User: The target is the acetolactate synthase small subunit from Chryseobacterium.

Target sequence: MTGKKEFTVTVYMQNRTGVLNRVSIIFSRRRVNIESLNVTSSEMPGIKKVVFVLSEAEEAMRKIIRQIEKQIDVLQVYHHINSPVSAIVSNN

Starting minibinder: DKEKEEKEVKKFIRKIRFAAILVDKIKKLPKEERKERARQSLKNLKRFREIFYKNAIPYFTLKKHIKELKEAEKLEKEVIRKLKEIIKED

Here is the predicted structure of the unmutated complex.
């Protein structure tokens, strides 16, 4: 309990069939609970922005993020640990 | 293995080009968020450069893409400069 934190992970990826599924499988295989998933417009043609809210230990989350970054169709990953104030600002 | 080598070169160039697009979006974020995003973008660029060179892509493959690689390297230097400026903001 004390080791898990809530993260917002923002993934910019190519808008290709199967790429979101491949990223989601990384979380599933590591048994990370996805609290929410939101696909939003990235304003860039051919690129989607997916925002995950997850709970996991910080060290484990860093390893997961490195694995996502290596996916061929993933362009950039951002993450931060949530707080009530931080969560409100991050939705922009 | 040639297909993999080509994909790694294209991935390297694509990530740099995307980082350049993101710098403009990062500048529009609230101060603390843009600093953190800029730090993460710098770490990402460093990691991808390290991975790219670790793959030891053959010279004949690099030569095929030399114009794009030179353009990407120039662009990467500018992106790094801009990201460092964002991090140093008061």
């Amino acid at each position: 309990m004390t080791g898990k934190k809530e993260f917002t992970v923002t993934v910019y990826m190519q808008n290709r069939t199967g790429v979101l599924n491949r990223v989601s499988i990384i979380f599933s295989r590591r048994r990370v609970n996805i609290e929410s998933l939101n696909v939003t417009s990235s304003e860039m043609p051919g690129i989607k922005k997916v925002v995950f809210v997850l709970s996991e230990a910080e060290e484990a989350m860093r390893k997961i993020i490195r694995q996502i970054e290596k996916q061929i169709d993933v362009l950039q990953v951002y993450h931060h640990i949530n707080s009530p104030v931080s969560a409100i600002v991050s939705n922009n | 293995d040639k297909e993999k080598e080509e994909k790694e070169v294209k991935k390297f160039i694509r990530k740099i080009r995307f980082a350049a697009i993101l710098v403009d979006k990062i500048k529009k974020l609230p101060k603390e968020e843009r600093k953190e995003r800029a730090r993460q973008s710098l770490k990402n660029l460093k990691r991808f450069r390290e991975i790219f060179y670790k793959n030891a892509i053959p010279y004949f493959t690099l030569k095929k893409h030399i114009k794009e690689l030179k353009e990407a390297e120039k662009l990467e230097k500018e992106v790094i400069r801009k990201l460092k400026e964002i991090i140093k903001e008061d």

Every structure and outcome here is a computed prediction, unconfirmed by experiment.

The first mutation is binder Glu8 to His, at a first-helix position with no steady target contact. Does this variant retain, exceed or fall short of the starting design's binding?

Reply: It is predicted to exceed it, and becomes the best design so far. His8 only grazes the target's Ile72, which hardly explains the gain.

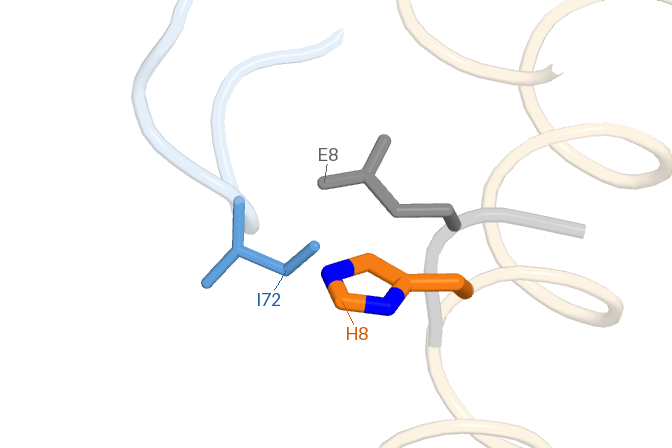
Binder Glu8 to His near target Ile72, with the old side chain gray, the new one orange and target residues blue. Throughout, dashed lines are the polar contacts of just the one model drawn; the description keeps to bonds found in a majority of the models.

User: Each variant builds on the best design so far. What's the verdict on Leu22 to Val with Lys25 to Arg? Leu22 rests against the target's Tyr12, Gln76 and Tyr78, and Lys25 against its Met44.

Reply: Unfavourable, with far weaker predicted binding, so both are dropped. The binder cannot be placed reliably, and the two effects cannot be separated here.

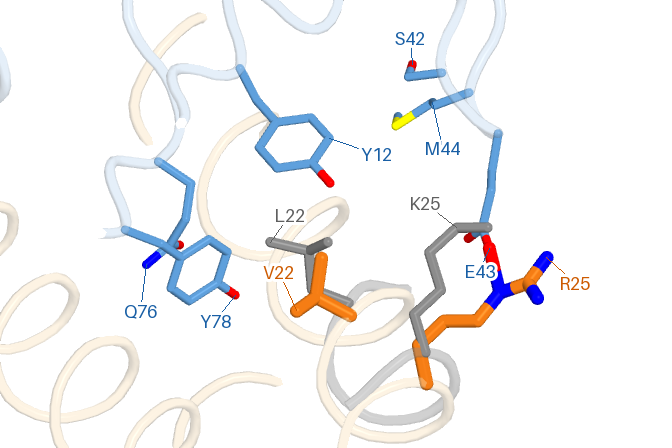
Leu22 to Val and Lys25 to Arg, with target Tyr12, Glu43, Met44, Gln76 and Tyr78.

User: Binder Phe18 nestles among the target's Tyr12, Met44, Ile47, Leu75 and Gln76. Does Phe18 to Ala leave binding unchanged?

Reply: No, predicted binding drops sharply, and no dependable complex emerges. A lone methyl group probably leaves this largely hydrophobic patch unfilled.

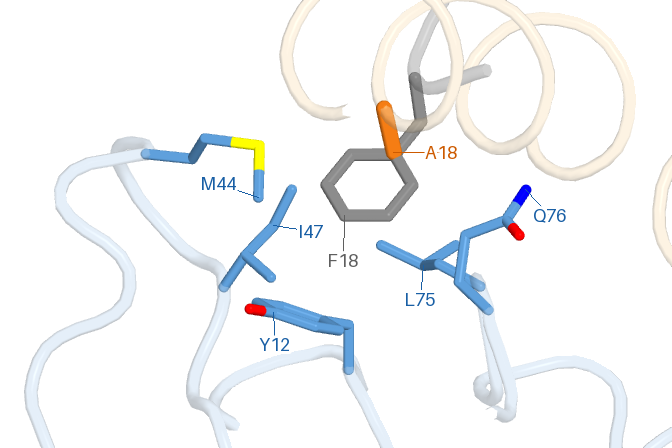
Phe18 to Ala, with target Tyr12, Met44, Ile47, Leu75 and Gln76.

User: Claim: Phe18 to His, facing that same patch, binds better than the best design so far. Agree or disagree?

Reply: Disagree; it is expected to bind far worse, with no clear docking position. Histidine keeps a ring but is smaller and more polar, suggesting that the patch needs nonpolar bulk.

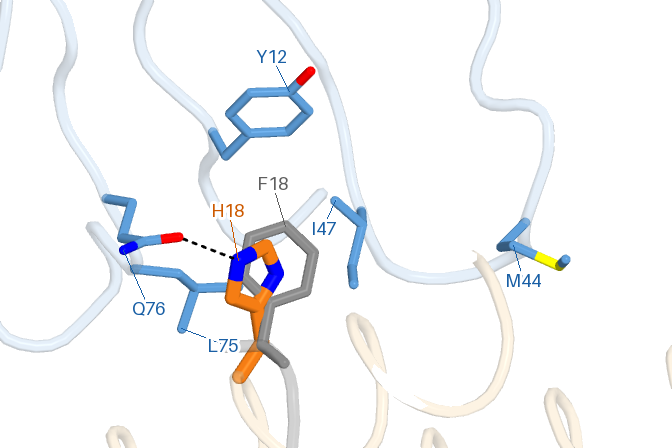
Phe18 to His, with target Tyr12, Met44, Ile47, Leu75 and Gln76.

User: Take Lys15 to Arg, Phe18 to Trp and Arg37 to Asn. Lys15 hydrogen-bonds to the backbone of target Leu75, Phe18 fills the patch, and Arg37, on the second helix, lies against target Tyr78. Which binds more strongly, this variant or the best design so far?

Reply: The best design so far is predicted to. The variant docks differently: Trp18 keeps the patch, but Arg15 meets the target's Met44 and Ile47, and Asn37 hydrogen-bonds to its Arg16. The rearrangement may fit less well, though no single mutation can be blamed.

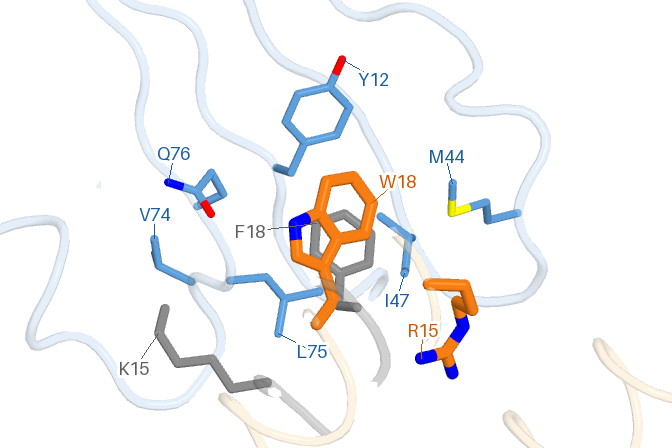
Phe18 to Trp and Lys15 to Arg, with target Tyr12, Met44, Ile47 and Leu75.

User: Now combine Phe18 to His, Ile26 to Val and Glu33 to Gln. Phe18 occupies the patch, while Ile26 and Glu33 just brush target Tyr78 and Val89, respectively. Does this compromise binding?

Reply: Yes, severely in the prediction, which finds no reliable placement. His18 caused a large loss alone and could account for this one.

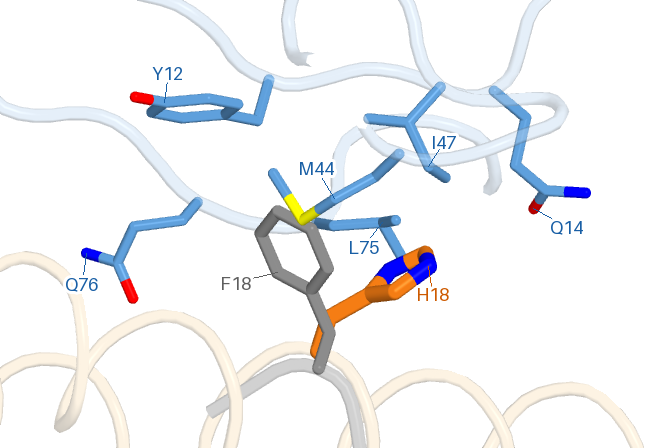
Phe18 to His, overlaid on the earlier design's pose, with target Tyr12, Met44, Ile47 and Leu75.

User: Binder Arg37 leans on target Tyr78. Determine whether Arg37 to Glu retains, exceeds or falls short of the best design so far.

Reply: Its modelled binding falls far short, and its position is uncertain. Arginine can lay a positive charge against an aromatic ring, whereas the shorter, negative glutamate probably suits that face poorly.

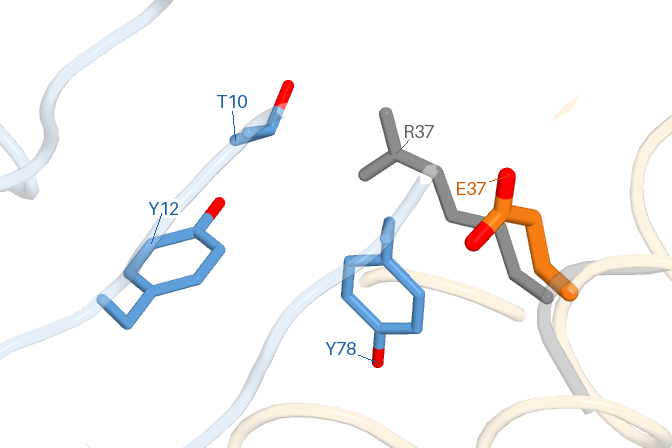
Arg37 to Glu, overlaid on the earlier design's pose, with target Thr10, Tyr12 and Tyr78.

User: What's the verdict on Glu33 to Arg, Arg37 to Ile and Arg47 to Gln? Glu33 skims target Val89, Arg37 contacts target Tyr78, and Arg47 forms a salt bridge with the target's Glu69 near its Arg66.

Reply: Unfavourable, with much weaker computed binding and no trustworthy complex. Removing positive charges beside the tyrosine and glutamate may both hurt, but their shares are unknown.

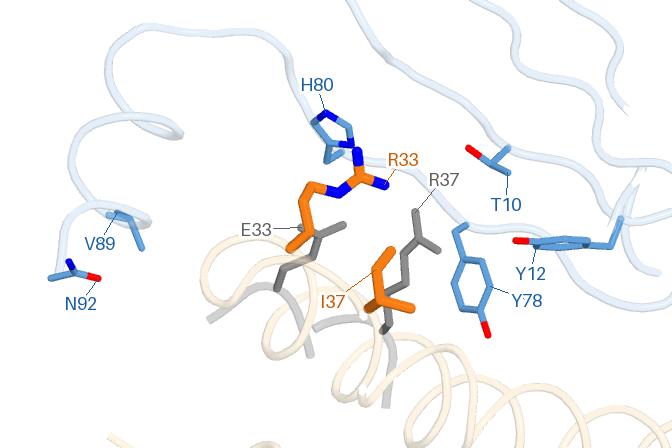
Arg37 to Ile and Glu33 to Arg, with target Tyr12, Tyr78, His80 and Val89.

User: Does Arg37 to Phe, again at the contact with target Tyr78, leave binding unchanged?

Reply: No, predicted binding goes down. Phe37 still meets the tyrosine, binder Ile26 joins it, and binder Gln40 gains a hydrogen bond to target His79. These additions apparently cannot replace arginine's charge or flexible reach.

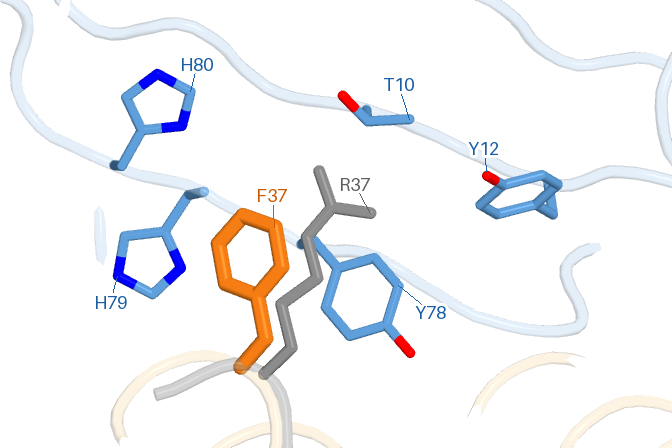
Arg37 to Phe, with target Tyr12, Tyr78, His79 and His80.

User: Binder Leu22 touches target Tyr12, Gln76 and Tyr78. Claim: Leu22 to Val alone makes a better binder. Agree or disagree?

Reply: Disagree; it is predicted to bind worse. Val22 scarcely reaches target Tyr78, binder Phe18 loses target Ile47, and binder Lys25 shifts its packing from target Met44 to Glu43. Valine seems too short here, so leucine stays.

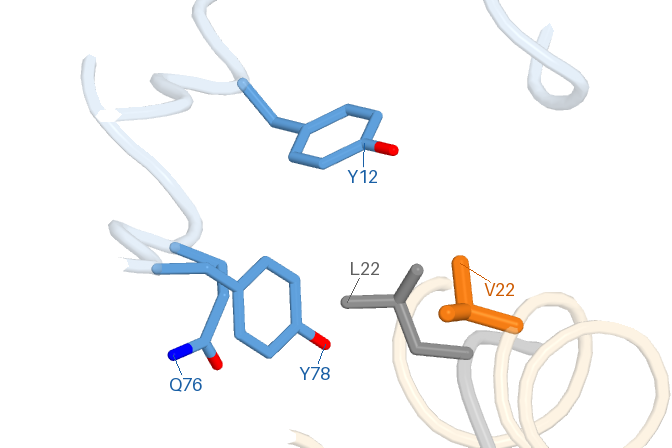
Leu22 to Val, with target Tyr12, Gln76 and Tyr78.

User: Consider Phe18 to Ile, Arg37 to Lys and Ser41 to Thr. Phe18 covers the hydrophobic patch, Arg37 rests on target Tyr78, and Ser41 hydrogen-bonds to that tyrosine. How does this rank against the best design so far?

Reply: The variant appears stronger in the prediction, and all three mutations carry forward. Ile18 contacts target Ile47 and Leu75, while Lys37 and Thr41 preserve the tyrosine interactions. Binder Asn44 gains hydrogen bonds to the target's Gln76 and Leu75 backbone. The helices may seat better, though no mutation earns the credit alone.

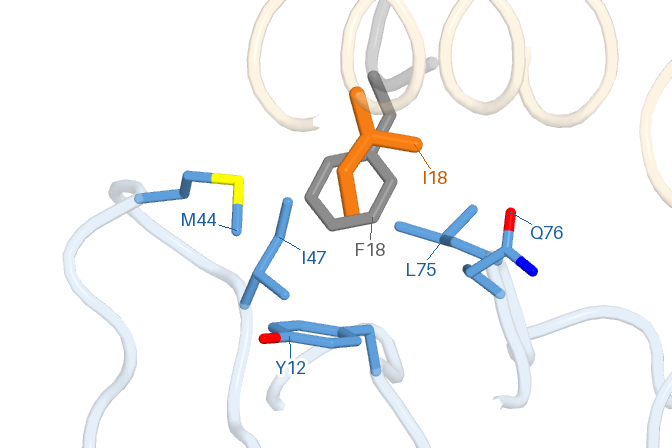
Phe18 to Ile, with target Tyr12, Met44, Ile47, Leu75 and Gln76.

User: Do Lys11 to Gln, Gln40 to Met and Thr41 to Leu together compromise binding? Lys11 touches the target's Ile72 and hydrogen-bonds to its Gln71 backbone. Gln40 lies against target Tyr78 and His79, bonding to the latter's backbone, and Thr41 hydrogen-bonds to that tyrosine.

Reply: Yes, expected binding is far weaker, with no dependable placement. Methionine and leucine cannot donate side-chain hydrogen bonds, and Gln11 lacks lysine's charge and reach. Any of these could contribute.

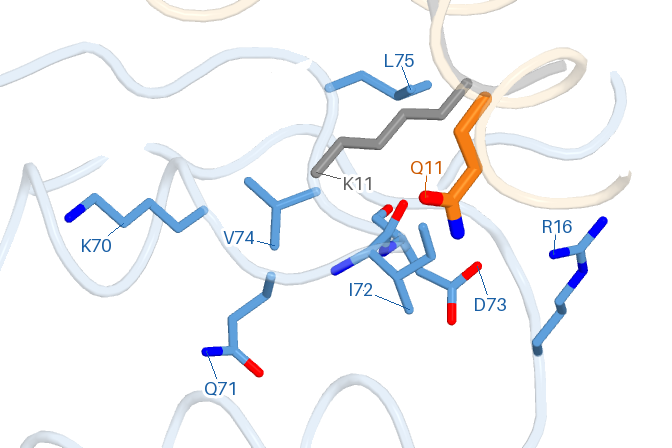
Lys11 to Gln, overlaid on the earlier design's pose, with target Lys70, Gln71, Ile72 and Val74.

User: Binder Lys7 grazes target Ile72, and binder Arg47 pairs with target Glu69 while lying against the like-charged target Arg66. Does Lys7 to Phe with Arg47 to Lys retain, exceed or fall short of the best design so far?

Reply: It falls far short in predicted binding, and its docking is unresolved. Lysine may miss arginine's salt-bridge geometry despite keeping the charge, or Phe7 may be responsible.

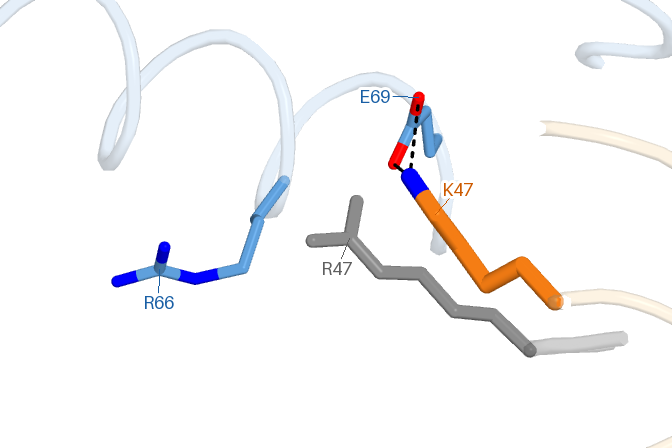
Arg47 to Lys, with target Arg66 and Glu69.

User: What's the verdict on Gln40 to Arg? Gln40 sits against target Tyr78 and His79 and hydrogen-bonds to the histidine's backbone.

Reply: Unfavourable, with far weaker modelled binding and no convincing arrangement. Glutamine's neutral amide can both donate and accept hydrogen bonds, and the longer, charged arginine probably fits this target strand poorly.

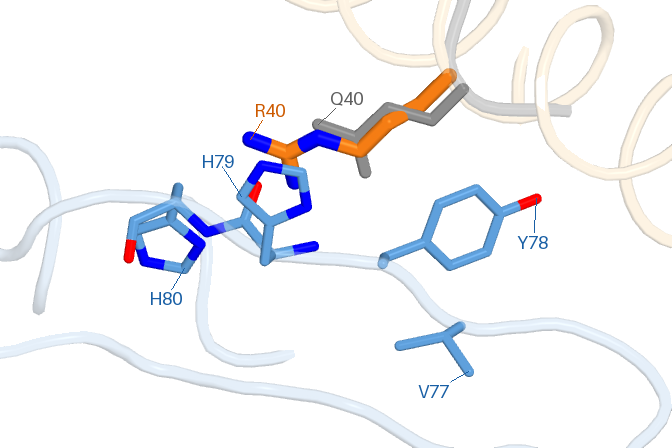
Gln40 to Arg, overlaid on the earlier design's pose, with target Val77, Tyr78, His79 and His80.

User: Neither binder Lys10 nor Ile66, on its third helix, steadily contacts the target. Does Lys10 to Gln with Ile66 to Ala leave binding unchanged?

Reply: No, predicted binding goes up, making this the best design so far. Neither new residue steadily touches the target either, so the contacts do not explain the gain.

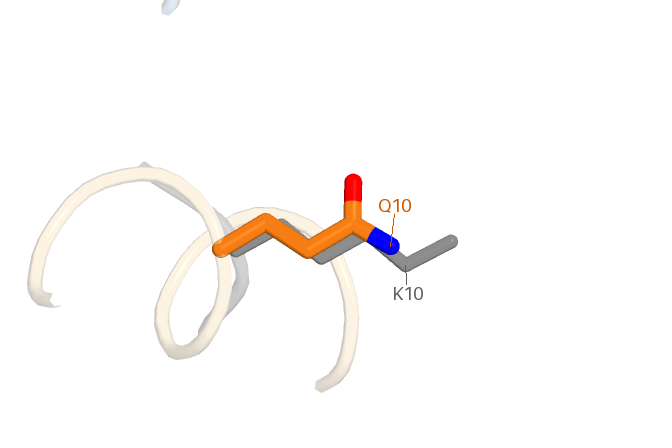
Lys10 to Gln, with no target residue close enough to draw.

User: Binder Ile21 rests on target Glu43 and Met44, while Leu29, in a binder loop, has no lasting target contact. Claim: Ile21 to Tyr with Leu29 to Ile binds better. Agree or disagree?

Reply: Disagree; computed binding is worse. Tyr21 keeps both contacts and adds a hydrogen bond to target Glu43, and Ile29 brushes target Asn92, but binder Lys7 loses its packing against target Ile72. The bulkier tyrosine may nudge the first helix, though its effect is not isolated.

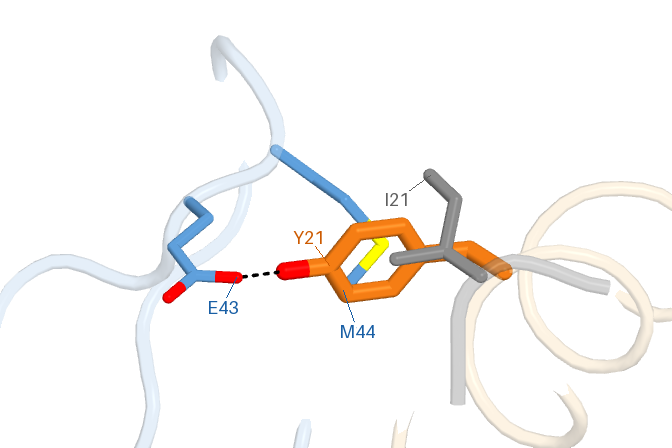
Ile21 to Tyr, with target Glu43 and Met44.

User: In the best design so far, Ile18 touches target Tyr12, Met44, Ile47 and Leu75. Rank Ile18 to Leu against it: which binds more strongly?

Reply: The variant is predicted to be stronger, and is kept. Leu18 retains those contacts except target Ile47, and binder Leu22 now reaches target Glu43. Leucine branches farther from the backbone and favors helices more than isoleucine, which may improve the fit.

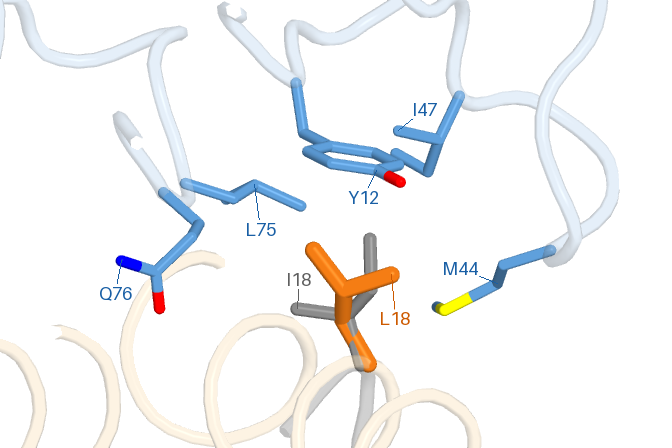
Ile18 to Leu, with target Tyr12, Met44, Ile47, Leu75 and Gln76.

User: Which design is best overall, and what does this target want from a binder?

Reply: The best design is: DKEKEEKHVQKFIRKIRLAAILVDKIKKLPKEERKEKARQTLKNLKRFREIFYKNAIPYFTLKKHAKELKEAEKLEKEVIRKLKEIIKED

It carries Glu8 to His, Lys10 to Gln, Phe18 to Leu, Arg37 to Lys, Ser41 to Thr and Ile66 to Ala. It is predicted to bind far better than the start, with a confidently modelled interface.

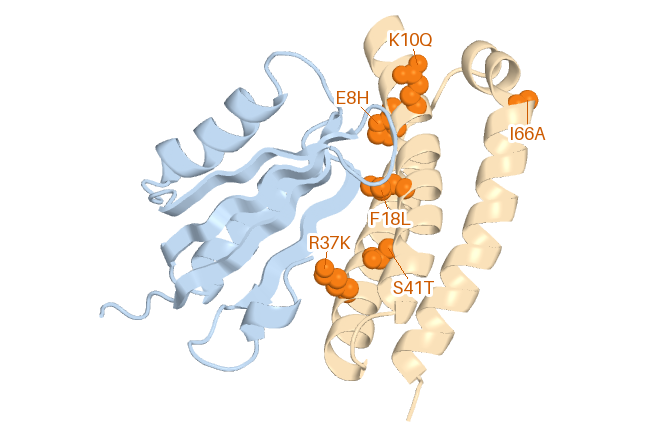
The final complex, with the target pale blue, the binder pale orange and side chains that differ from the start as orange spheres.

On the binder's first helix, the predictions favor a medium-sized hydrophobic residue at 18, preferably leucine, against target Tyr12, Met44 and Leu75, and leucine's reach at 22 toward target Tyr12 and Tyr78. Around these, binder Lys11 and Lys15 hydrogen-bond to the target backbone, Ile21 covers target Met44, and Lys25 pairs with target Glu43.

On the second helix, they favor a long, positive side chain at 37 and a small hydroxyl-bearing one at 41, both meeting target Tyr78, plus glutamine at 40 for the backbone of target His79. Binder Asn44 hydrogen-bonds to target Leu75 and Gln76, and Arg47 forms a salt bridge with target Glu69. The evidence for positions 11, 21, 25, 41 and 47 rests on contacts and combined mutations, so it is less certain.

The predictions argue against tiny or polar residues at 18, a shorter side chain at 22, an acidic or aromatic residue at 37, and arginine at 40.